Mutating an antibody Fv against an ArsR family regulator

The target is an ArsR family transcriptional regulator from Nocardioidaceae, possibly a single domain of it: MHDPEHQRAADFFRTLGHPTRMRILELLAVRDHAVHEMLEALDAEPSNLSHQLAVLRRAGLVASRRQDGEVVYSATVPEASKLVAAARAIVGDLSGRGRA

The starting binder is an antibody Fv: VH: EVQLQESGPSLVKPSQTLSLTCSVTGDSITIYKYSWIRKFPGNKLEYMGYIIDGGKTYYHPSLKSRISITRDTSKNQYYLQLNSVTTEDTATYYCASSVEYVWGAGTTVTVSS VL: DIVLTQSPATLSVTPGDSVSLSCRASQSVSDFLHWYQQKSHESPRLLIKYASTLLSGIPSRFSGSGSGTDFTLSINSVETEDFGMYFCQQKNSKPYTFGGGTKLEIK

The predicted pose of the binder on its target:
């Protein structure tokens, strides 16, 4: 019997399955960032960053607000950054098993 | 308050490699872009490239065959290496923090035989 | 490459004058245009980010305007410490480029 909850979780992982979106979630887990600050933390063009933020915003993982004439983003789901950290740890372990 | 300071030789011979160090205090170099920029005689500025989180780099296309930007996060330093220099590489070299908008004092490098 | 053309190349003024410096881009850079000041024997200092946002600690006599291709840096009532070079920079598209500069000098 297939569980709809697993399908929703799979869809959520697809949303996280982009390097720029993972990096955005890591940045916002530390603190809120203006769009301009995120551009200085990413190897991304402004239009690409705008697209990735829109994907995350539609998924409900980030929210935006206006503050002092700037658009500022925040993480809405702190657990998402913990998933990114766990994924990085697992990938690091898998890569390390091949060396010694 | 972030401070950056360039160090390295002031004179390099043609065909040699120019190597510079940027020492950064007041901020970690691990998250945001840290850049190399040079100013030629005659006040022309050129953005040479940057290093960013994960050690990823960007280089100006005209320099890509000769430039390398690296870092040592344990020393909070990042480096410029420019191979096969000519007299046209004579410039003042700056390191800069992109997010803090702060530049180092600059170091003048002359390439001559 | 996006070419930034600054005009005039030199602007000679008396302290107290109000001035405008132009930066024109060969194609749109949206608002990803920054203004720097460089005085003799100093590093460049950012004055204005993103066309119009004044950095903290920069005197309010400085302002920036424009978007797309046409940008202006304005200085109301120039003071003696304002003399030096002014550069615009775009960071909309790689390679990031600078204008040729405007020298602000005492008349």
């Amino acid at each position: 019997m297939h569980d709809p909850e697993h399908q929703r979780a799979a869809d959520f992982f697809r949303t996280l399955g982009h390097p720029t979106r993972m990096r955005i979630l890591e940045l916002l887990a530390v603190r809120d960032h203006a769009v301009h600050e995120m551009l200085e933390a990413l190897d991304a063009e402004p239009s690409n960053l705008s697209h990735q933020l829109a994907v995350l915003r539609r998924a409900g993982l980030v929210a935006s607000r206006r503050q002092d004439g700037e658009v500022v983003y925040s993480a809405t789901v702190p657990e998402a950054s913990k998933l990114v950290a766990a994924a990085r740890a697992i990938v690091g372990d898998l890569s390390g098993r091949g060396r010694a | 308050e972030v401070q950056l300071q360039e160090s390295g030789p002031s004179l390099v011979k043609p065909s040699q490699t120019l190597s510079l160090t940027c020492s950064v205090t007041g901020d970690s170099i691990t998250i945001y872009k840290y850049s190399w920029i040079r100013k030629f005689p005659g006040n022309k500025l050129e953005y040479m490239g940057y290093i960013i989180d994960g050690g990823k780099t960007y280089y100006h296309p005209s320099l890509k065959s000769r430039i390398s930007i690296t870092r040592d996060t344990s020393k909070n330093q990042y480096y410029l290496q420019l191979n096969s220099v000519t007299t046209e590489d004579t410039a003042t070299y700056y390191c800069a923090s992109s997010v803090e908008y702060v530049w180092g004092a600059g170091t003048t490098v002359t390439v001559s035989s | 490459d996006i070419v930034l053309t600054q005009s005039p190349a030199t602007l000679s003024v008396t302290p107290g004058d109000s001035v405008s410096l132009s930066c024109r881009a060969s194609q749109s850079v949206s608002d990803f245009l920054h203004w720097y000041q460089q005085k003799s024997h100093e590093s460049p200092r950012l004055l204005i980010k993103y066309a119009s946002t004044l950095l903290s600690g920069i005197p309010s006599r400085f302002s920036g305007s424009g978007s797309g291709t046409d940008f202006t840096l304005s200085i109301n009532s120039v003071e003696t410490e304002d003399f030096g070079m002014y550069f615009c920079q775009q960071k909309n598209s790689k390679p990031y480029t600078f204008g040729g500069g405007t020298k602000l000098e005492i008349k």

The site combines helical residues, including Arg23, His36, Leu39, Glu40 and Ala41, with the loop residues Arg31, His33 and Asp43. It mixes charges with small nonpolar patches. Binder residues carry VH or VL and are numbered sequentially along each chain; unlabelled residues are the target's. All structures and binding changes here are computational predictions, not observations. Each mutant is built on, and compared with, the baseline, the best design so far.

1. VH V99G/VL F32W. VH Val99, in CDR-H3, packs against Glu40, and VL Phe32, in CDR-L1, against Leu39 and Pro46. Under these mutations, predicted binding is worse. No reliable pose emerges. Glycine gives up a packing side chain while tryptophan needs more room, and either could be responsible.

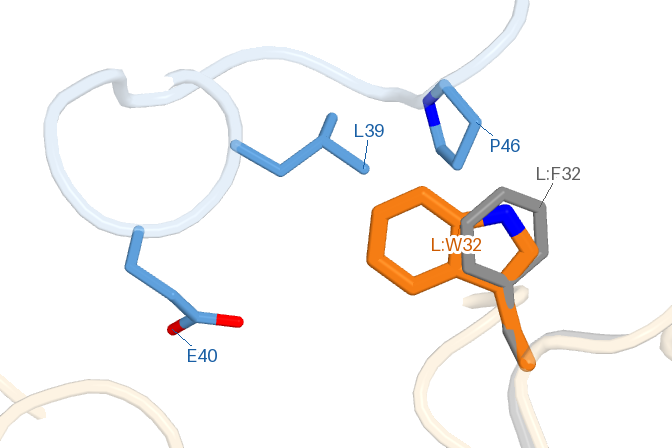
VL F32W on the earlier pose near Leu39, Glu40 and Pro46, with the old side chain gray, the new one orange and target residues blue. Each close-up shows one of several predicted models, with close polar atoms joined by dashes; the text follows the consensus of the predictions, so the two can differ.

2. VH I52N. This CDR-H2 isoleucine rests on Ala41 and Leu42. With asparagine, the binder is predicted to hold the target about as tightly, so the baseline stays. VH Asn52 only grazes Asp43, and the pose shifts. VH Tyr32 trades Arg31 and Glu40 for Leu27, the VH Ile31 backbone hydrogen-bonds to Arg23, and VH Lys33 moves a hydrogen bond from the Leu39 backbone to that of Glu40. Gains and losses seem to cancel.

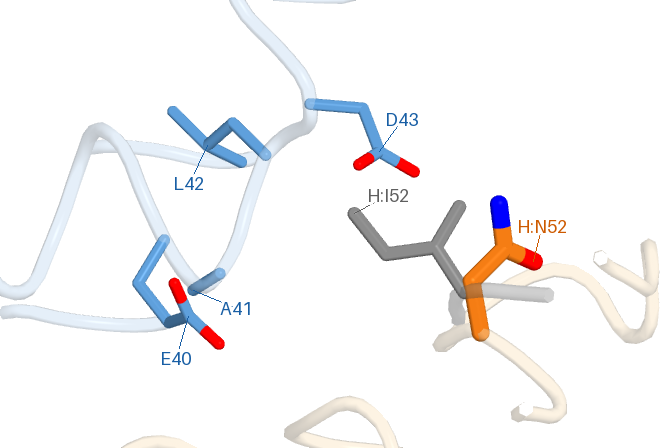
VH I52N beside Glu40, Ala41, Leu42 and Asp43.

3. VH I31R/Y32E. In CDR-H1, VH Ile31 brushes Arg23, Leu27 and Ala41, while VH Tyr32 hydrogen-bonds to Arg31 and His33 and packs against His33, Glu40 and Ala41. This mutant is dropped, with far worse predicted binding. Its placement is uncertain. Losing the ring and adding charges near like ones, Arg23 and Glu40, are plausible causes.

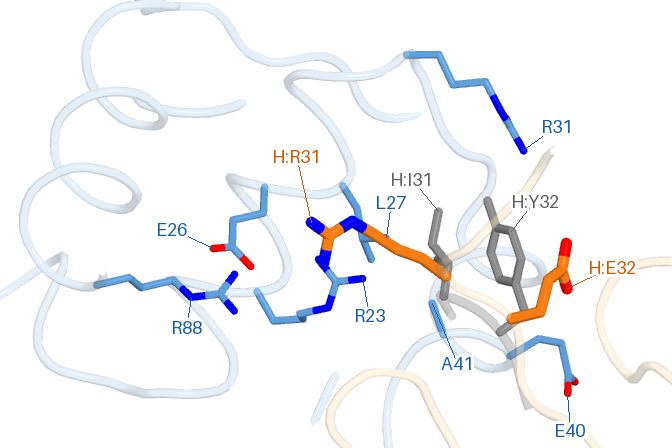
VH I31R/Y32E on the earlier pose, with Arg23, Leu27, Arg31 and Glu40.

4. VH I31L/Y32R. The same lightly touching isoleucine and well-connected tyrosine are replaced. In the computed evaluation, the pair hurts binding badly. Again no pose is dependable. Leucine is the milder change, so suspicion falls on losing the ring, though neither mutation is isolated.

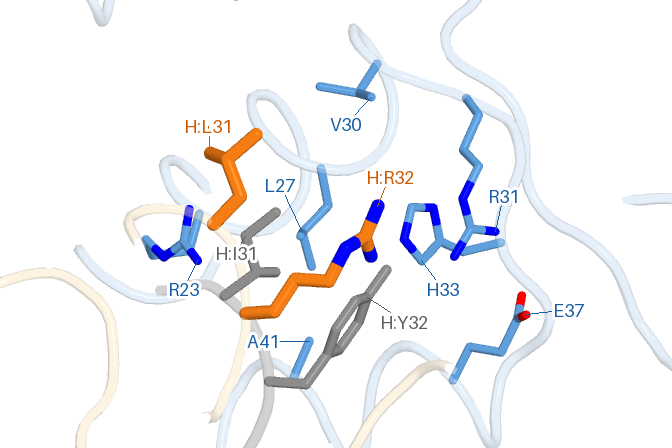
VH I31L/Y32R among Arg23, Leu27, Arg31, His33 and Ala41.

5. VH D53H. This CDR-H2 aspartate packs against Arg23 and forms a salt bridge with it. From what the model says, histidine likely enhances binding, and this mutant becomes the baseline. VH His53 keeps the packing without the bridge. A flat ring can lie well against arginine, but the contacts alone do not explain the gain.

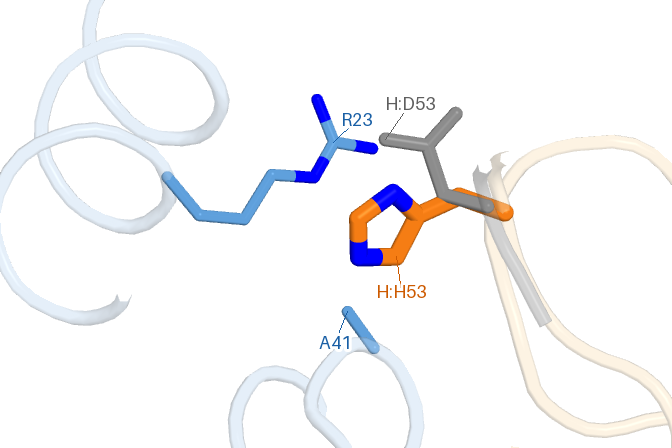
VH D53H beside Arg23 and Ala41.

6. VL K91I. This CDR-L3 lysine forms a salt bridge with Glu40. After the mutation, predicted affinity is much lower. The complex has no trustworthy pose. With its present neighbours, the lysine probably supplies a needed countercharge that isoleucine cannot.

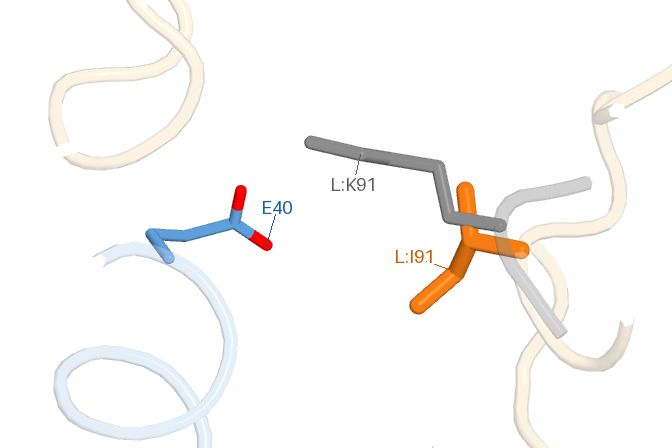
VL K91I next to Glu40.

7. VH S98G/VL N92K/S93I. VH Ser98, in CDR-H3, packs against Glu40. In CDR-L3, VL Asn92 and VL Ser93 skim Glu45, the former also Pro46. Under these mutations, computed binding is far worse. No clear pose results. Glycine may loosen its loop, or the larger VL side chains may crowd the edge of the interface.

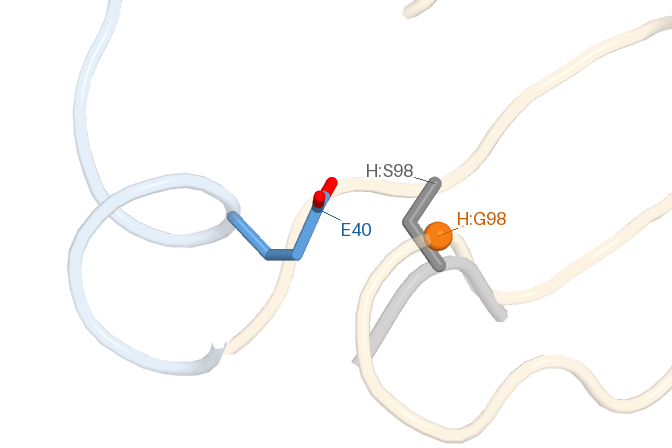
VH S98G on the earlier pose, next to Glu40.

8. VH Y50E/VL F32Y/K94R. VH Tyr50, in CDR-H2, hydrogen-bonds to Asp43, and VL Lys94, in CDR-L3, forms a salt bridge with it. VL Phe32 lies on Leu39 and Pro46. With these mutations, the binder is expected to bind much less tightly. The pose is unresolved. Glutamate facing Asp43 suggests repulsion, although the other two changes may contribute.

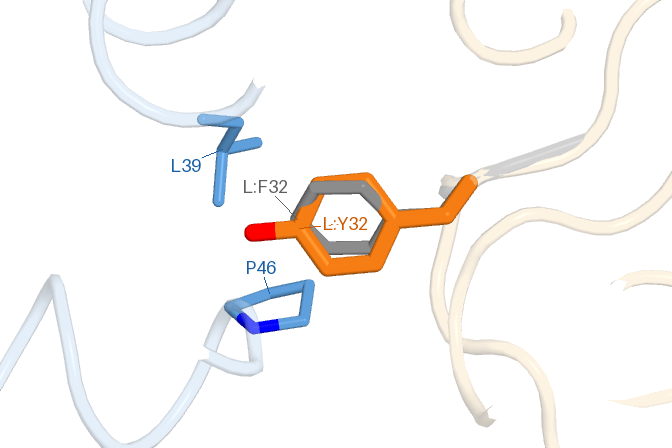
VL F32Y on the earlier pose, with Leu39 and Pro46.

9. VH E100D/VL F32W. VH Glu100, in CDR-H3, has no lasting target contact, and VL Phe32 covers Leu39 and Pro46. This mutant is set aside, with far worse predicted binding. The pose shifts, VH Asp100 pairs with Arg31, and VL Trp32 packs against His36 and Leu39. VH Ile31 gains Arg23 and Val30, but VH Tyr32 leaves Glu40 and Ala41. The new contacts look reasonable and do not readily explain so large a loss.

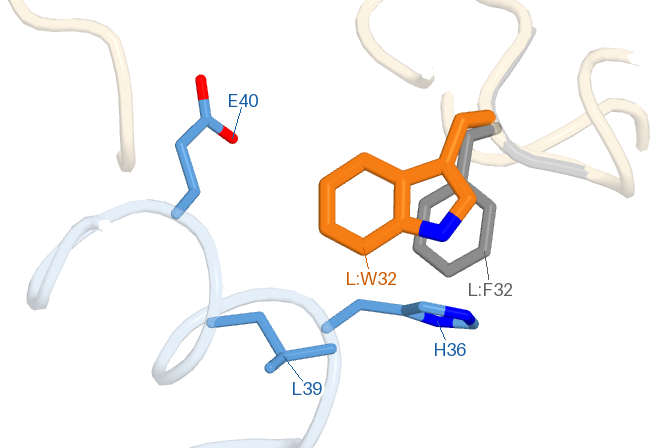
VL F32W with His36, Leu39 and Glu40, the old binder laid onto the new pose.

10. VH Y32E. The tyrosine that contacts Arg31, His33, Glu40 and Ala41 now changes alone. Evaluated computationally, the mutation hurts binding severely. No credible pose remains. Glutamate probably cannot replace the ring's broad packing, and it sits near acidic Glu37 and Glu40. This change could by itself account for mutant 3.

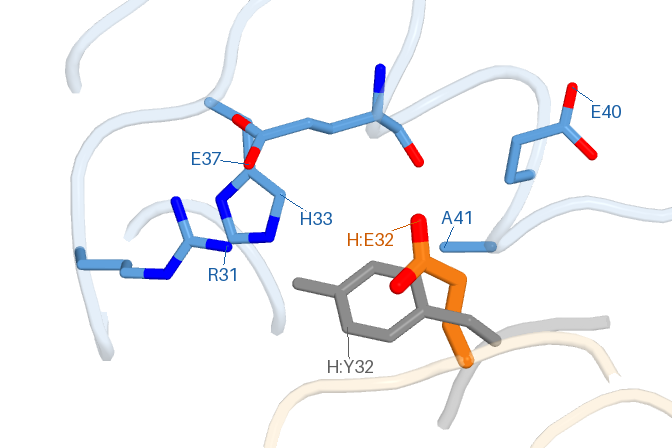
VH Y32E on the earlier pose, with Arg31, His33, Glu37, Glu40 and Ala41.

11. VL F32S/Y50D. VL Phe32 packs against Leu39 and Pro46, and VL Tyr50, in CDR-L2, against His36. According to the model, the pair likely diminishes binding greatly. The binder finds no convincing placement. Small polar side chains presumably cannot cover the surface that two rings did.

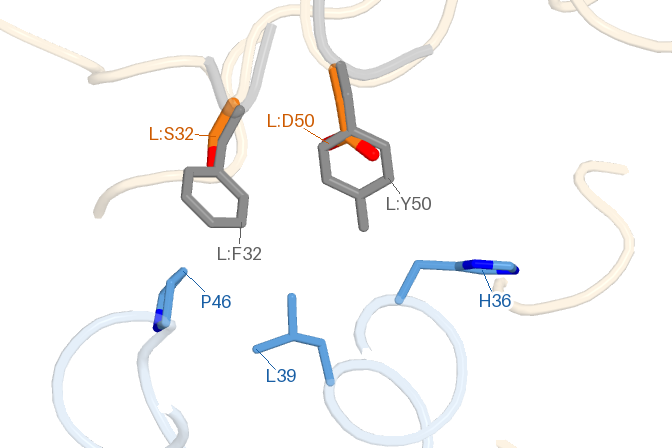
VL F32S/Y50D on the earlier pose, with His36, Leu39 and Pro46.

12. VH I31L/Y50T. VH Ile31 lightly touches Arg23, Leu27, Glu40 and Ala41, and VH Tyr50 hydrogen-bonds to Asp43. After these mutations, computed affinity is much lower. The pose is again unreliable. Threonine is probably too short to reach Asp43, but leucine, also present in mutant 4, may share the blame.

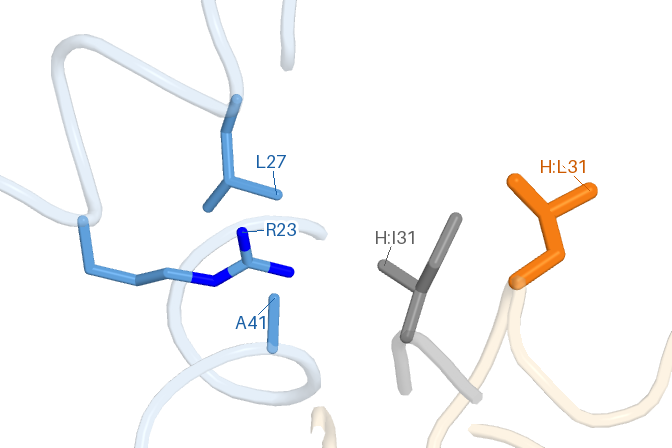
VH I31L on the earlier pose, with Arg23, Leu27 and Ala41.

13. VH I52N/VL F32W/K91I. VH Ile52 packs against Ala41 and Leu42, VL Phe32 against Leu39 and Pro46, and VL Lys91 pairs with Glu40. Under these mutations, predicted binding is better, and all three enter the baseline. The pose shifts much as in mutant 2, with VH Asn52 grazing Asp43. VL Trp32 covers His36 and Leu39, and VL Ile91 packs against Glu40. None of these mutations appeared in an improved mutant before, and VL K91I alone was very costly. They seem to depend on one another, perhaps because the shifted pose lets packing replace the salt bridge.

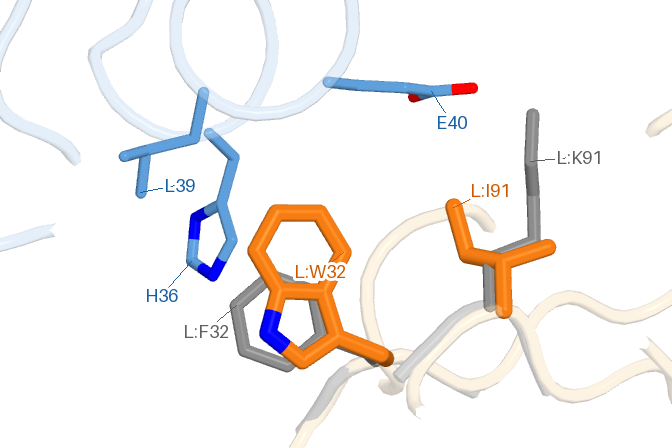
VL F32W/K91I with His36, Leu39 and Glu40, the old binder laid onto the new pose.

14. VH G54D/E100D. VH Gly54, in CDR-H2, has no steady contact, while VH Glu100 now forms a salt bridge with Arg31. With this pair, the binder is predicted to bind more tightly, giving a new baseline. VH Asp54 makes no steady contact either, and VH Asp100 keeps the bridge despite lying near Glu37. VH Asn52 gains a hydrogen bond to Asp43 and framework VL Lys49 packs against Glu37, while VH Tyr32 loses its His33 packing. The benefit may come from these indirect adjustments, and neither mutation can claim it alone.

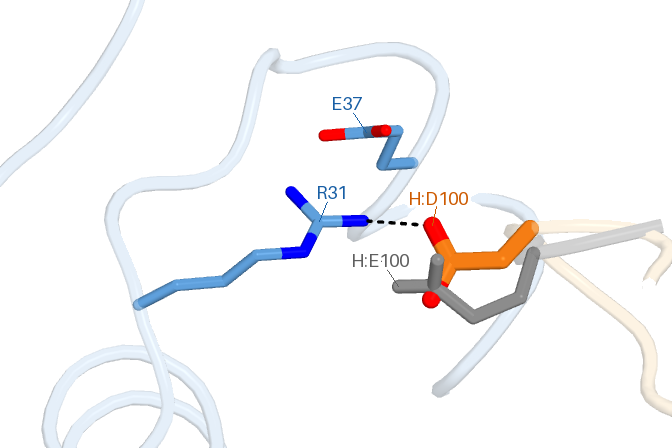
VH E100D with Arg31 and Glu37.

15. VH Y32F/H53Q/D100L. VH Tyr32 packs against Leu27 and Ala41 and hydrogen-bonds to His33, VH His53 lies on Arg23, and VH Asp100 pairs with Arg31. This mutant is discarded, with far worse predicted binding. VH Phe32 packs against Leu27, Val30 and His33 but lacks the hydrogen bond, and VH Leu100 hardly reaches Arg31. VH Gln53 retains Arg23 and adds hydrogen bonds to it and to the Ala41 backbone. Elsewhere, Asp43 swaps VH Asn52 for VH Tyr50, and VH Asp54 pairs with Arg23. The lost polar contacts may outweigh these gains, but no single cause is isolated.

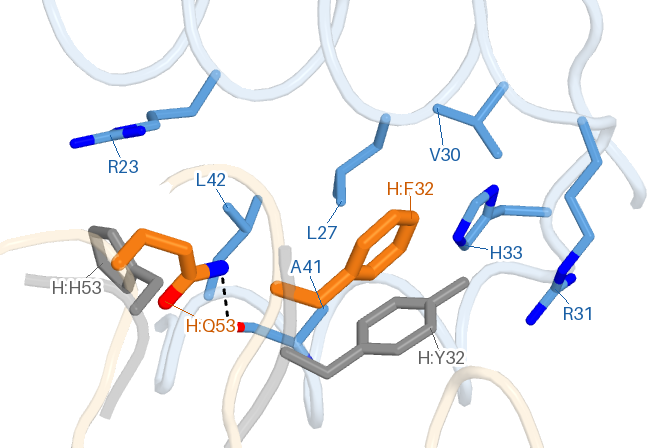
VH Y32F/H53Q among Arg23, Leu27, Val30, His33 and Ala41.

16. VH S98N/D100E. VH Ser98 now only skims Glu40, and VH Asp100 pairs with Arg31 near Glu37. In the computed evaluation, these mutations hurt binding. VH Asn98 also skims Glu40, and VH Glu100 keeps the bridge. VH Tyr32 regains its His33 packing and VL Lys49 loses its Glu37 packing, undoing part of mutant 14. The shorter acid may fit this pose better, though the asparagine could also be costly.

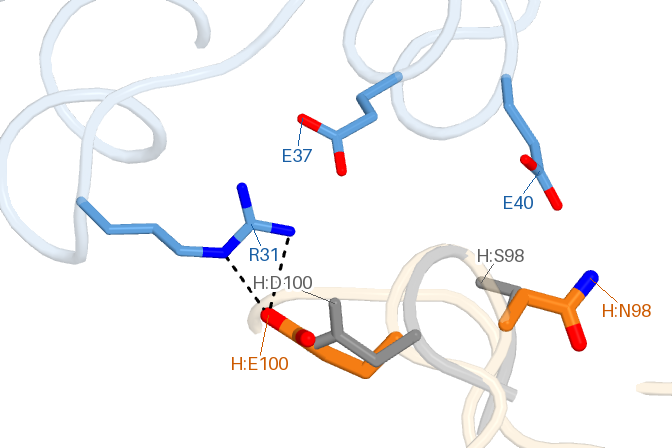
VH S98N/D100E with Arg31, Glu37 and Glu40.

17. VL W32Y. The tryptophan spans His36 and Leu39. From what the model says, tyrosine likely diminishes binding sharply. No well-defined pose survives. This single change suggests that the current arrangement relies on the larger ring system or tolerates a hydroxyl here poorly.

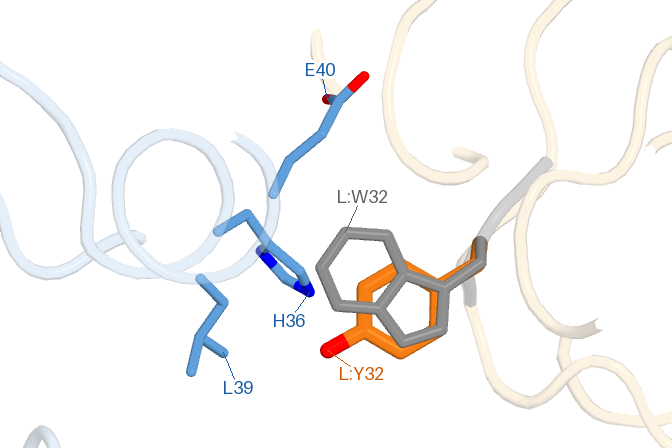
VL W32Y on the earlier pose, with His36, Leu39 and Glu40.

18. VH H53F/D100T. VH His53 packs against Arg23, and VH Asp100 pairs with Arg31. After these mutations, predicted affinity is about the same, so the baseline stands. VH Phe53 still packs against Arg23, while VH Thr100 barely reaches Arg31. That arginine instead pairs with VH Asp27 and hydrogen-bonds to VH Tyr32, which may make up for the lost bridge.

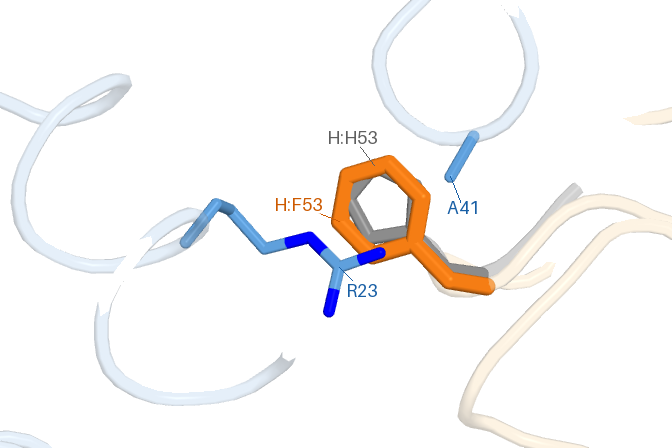
VH H53F beside Arg23 and Ala41.

The best design is mutant 14, carrying VH I52N/D53H/G54D/E100D and VL F32W/K91I. Its modelled interface is confident, and its predicted binding is far better than the start's.

Its sequence is: VH: EVQLQESGPSLVKPSQTLSLTCSVTGDSITIYKYSWIRKFPGNKLEYMGYINHDGKTYYHPSLKSRISITRDTSKNQYYLQLNSVTTEDTATYYCASSVDYVWGAGTTVTVSS VL: DIVLTQSPATLSVTPGDSVSLSCRASQSVSDWLHWYQQKSHESPRLLIKYASTLLSGIPSRFSGSGSGTDFTLSINSVETEDFGMYFCQQINSKPYTFGGGTKLEIK

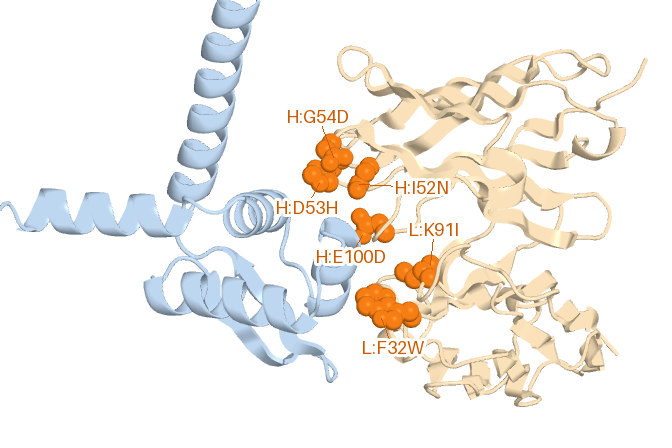
The final complex, with the target pale blue, the binder pale orange and the side chains that differ from the start as orange spheres.

The predictions favor aromatic side chains on this target's helical surface: VH Tyr32 on Leu27 and Ala41 with a hydrogen bond to His33, VL Trp32 on His36 and Leu39, and VL Tyr50 on His36 and Glu37. Against Arg23, a ring at VH 53 does better than the original aspartate. Glu40 is a hub, packed by VH Val99 and VL Ile91 and hydrogen-bonded by VH Tyr101, VL Tyr50 and VH Lys33. Asp43 takes polar partners, VH Lys33 and VH Asn52. Arg31 suits a nearby acid, though apparently not only at VH 100.

The predictions argue against a charge at VH 32, a smaller side chain at VL 32 and, less directly, glycine at VH 98 or 99 or loss of either chain's Tyr50. They favor VL Ile91 only in company with VH Asn52 and VL Trp32, so these three are best treated as a set.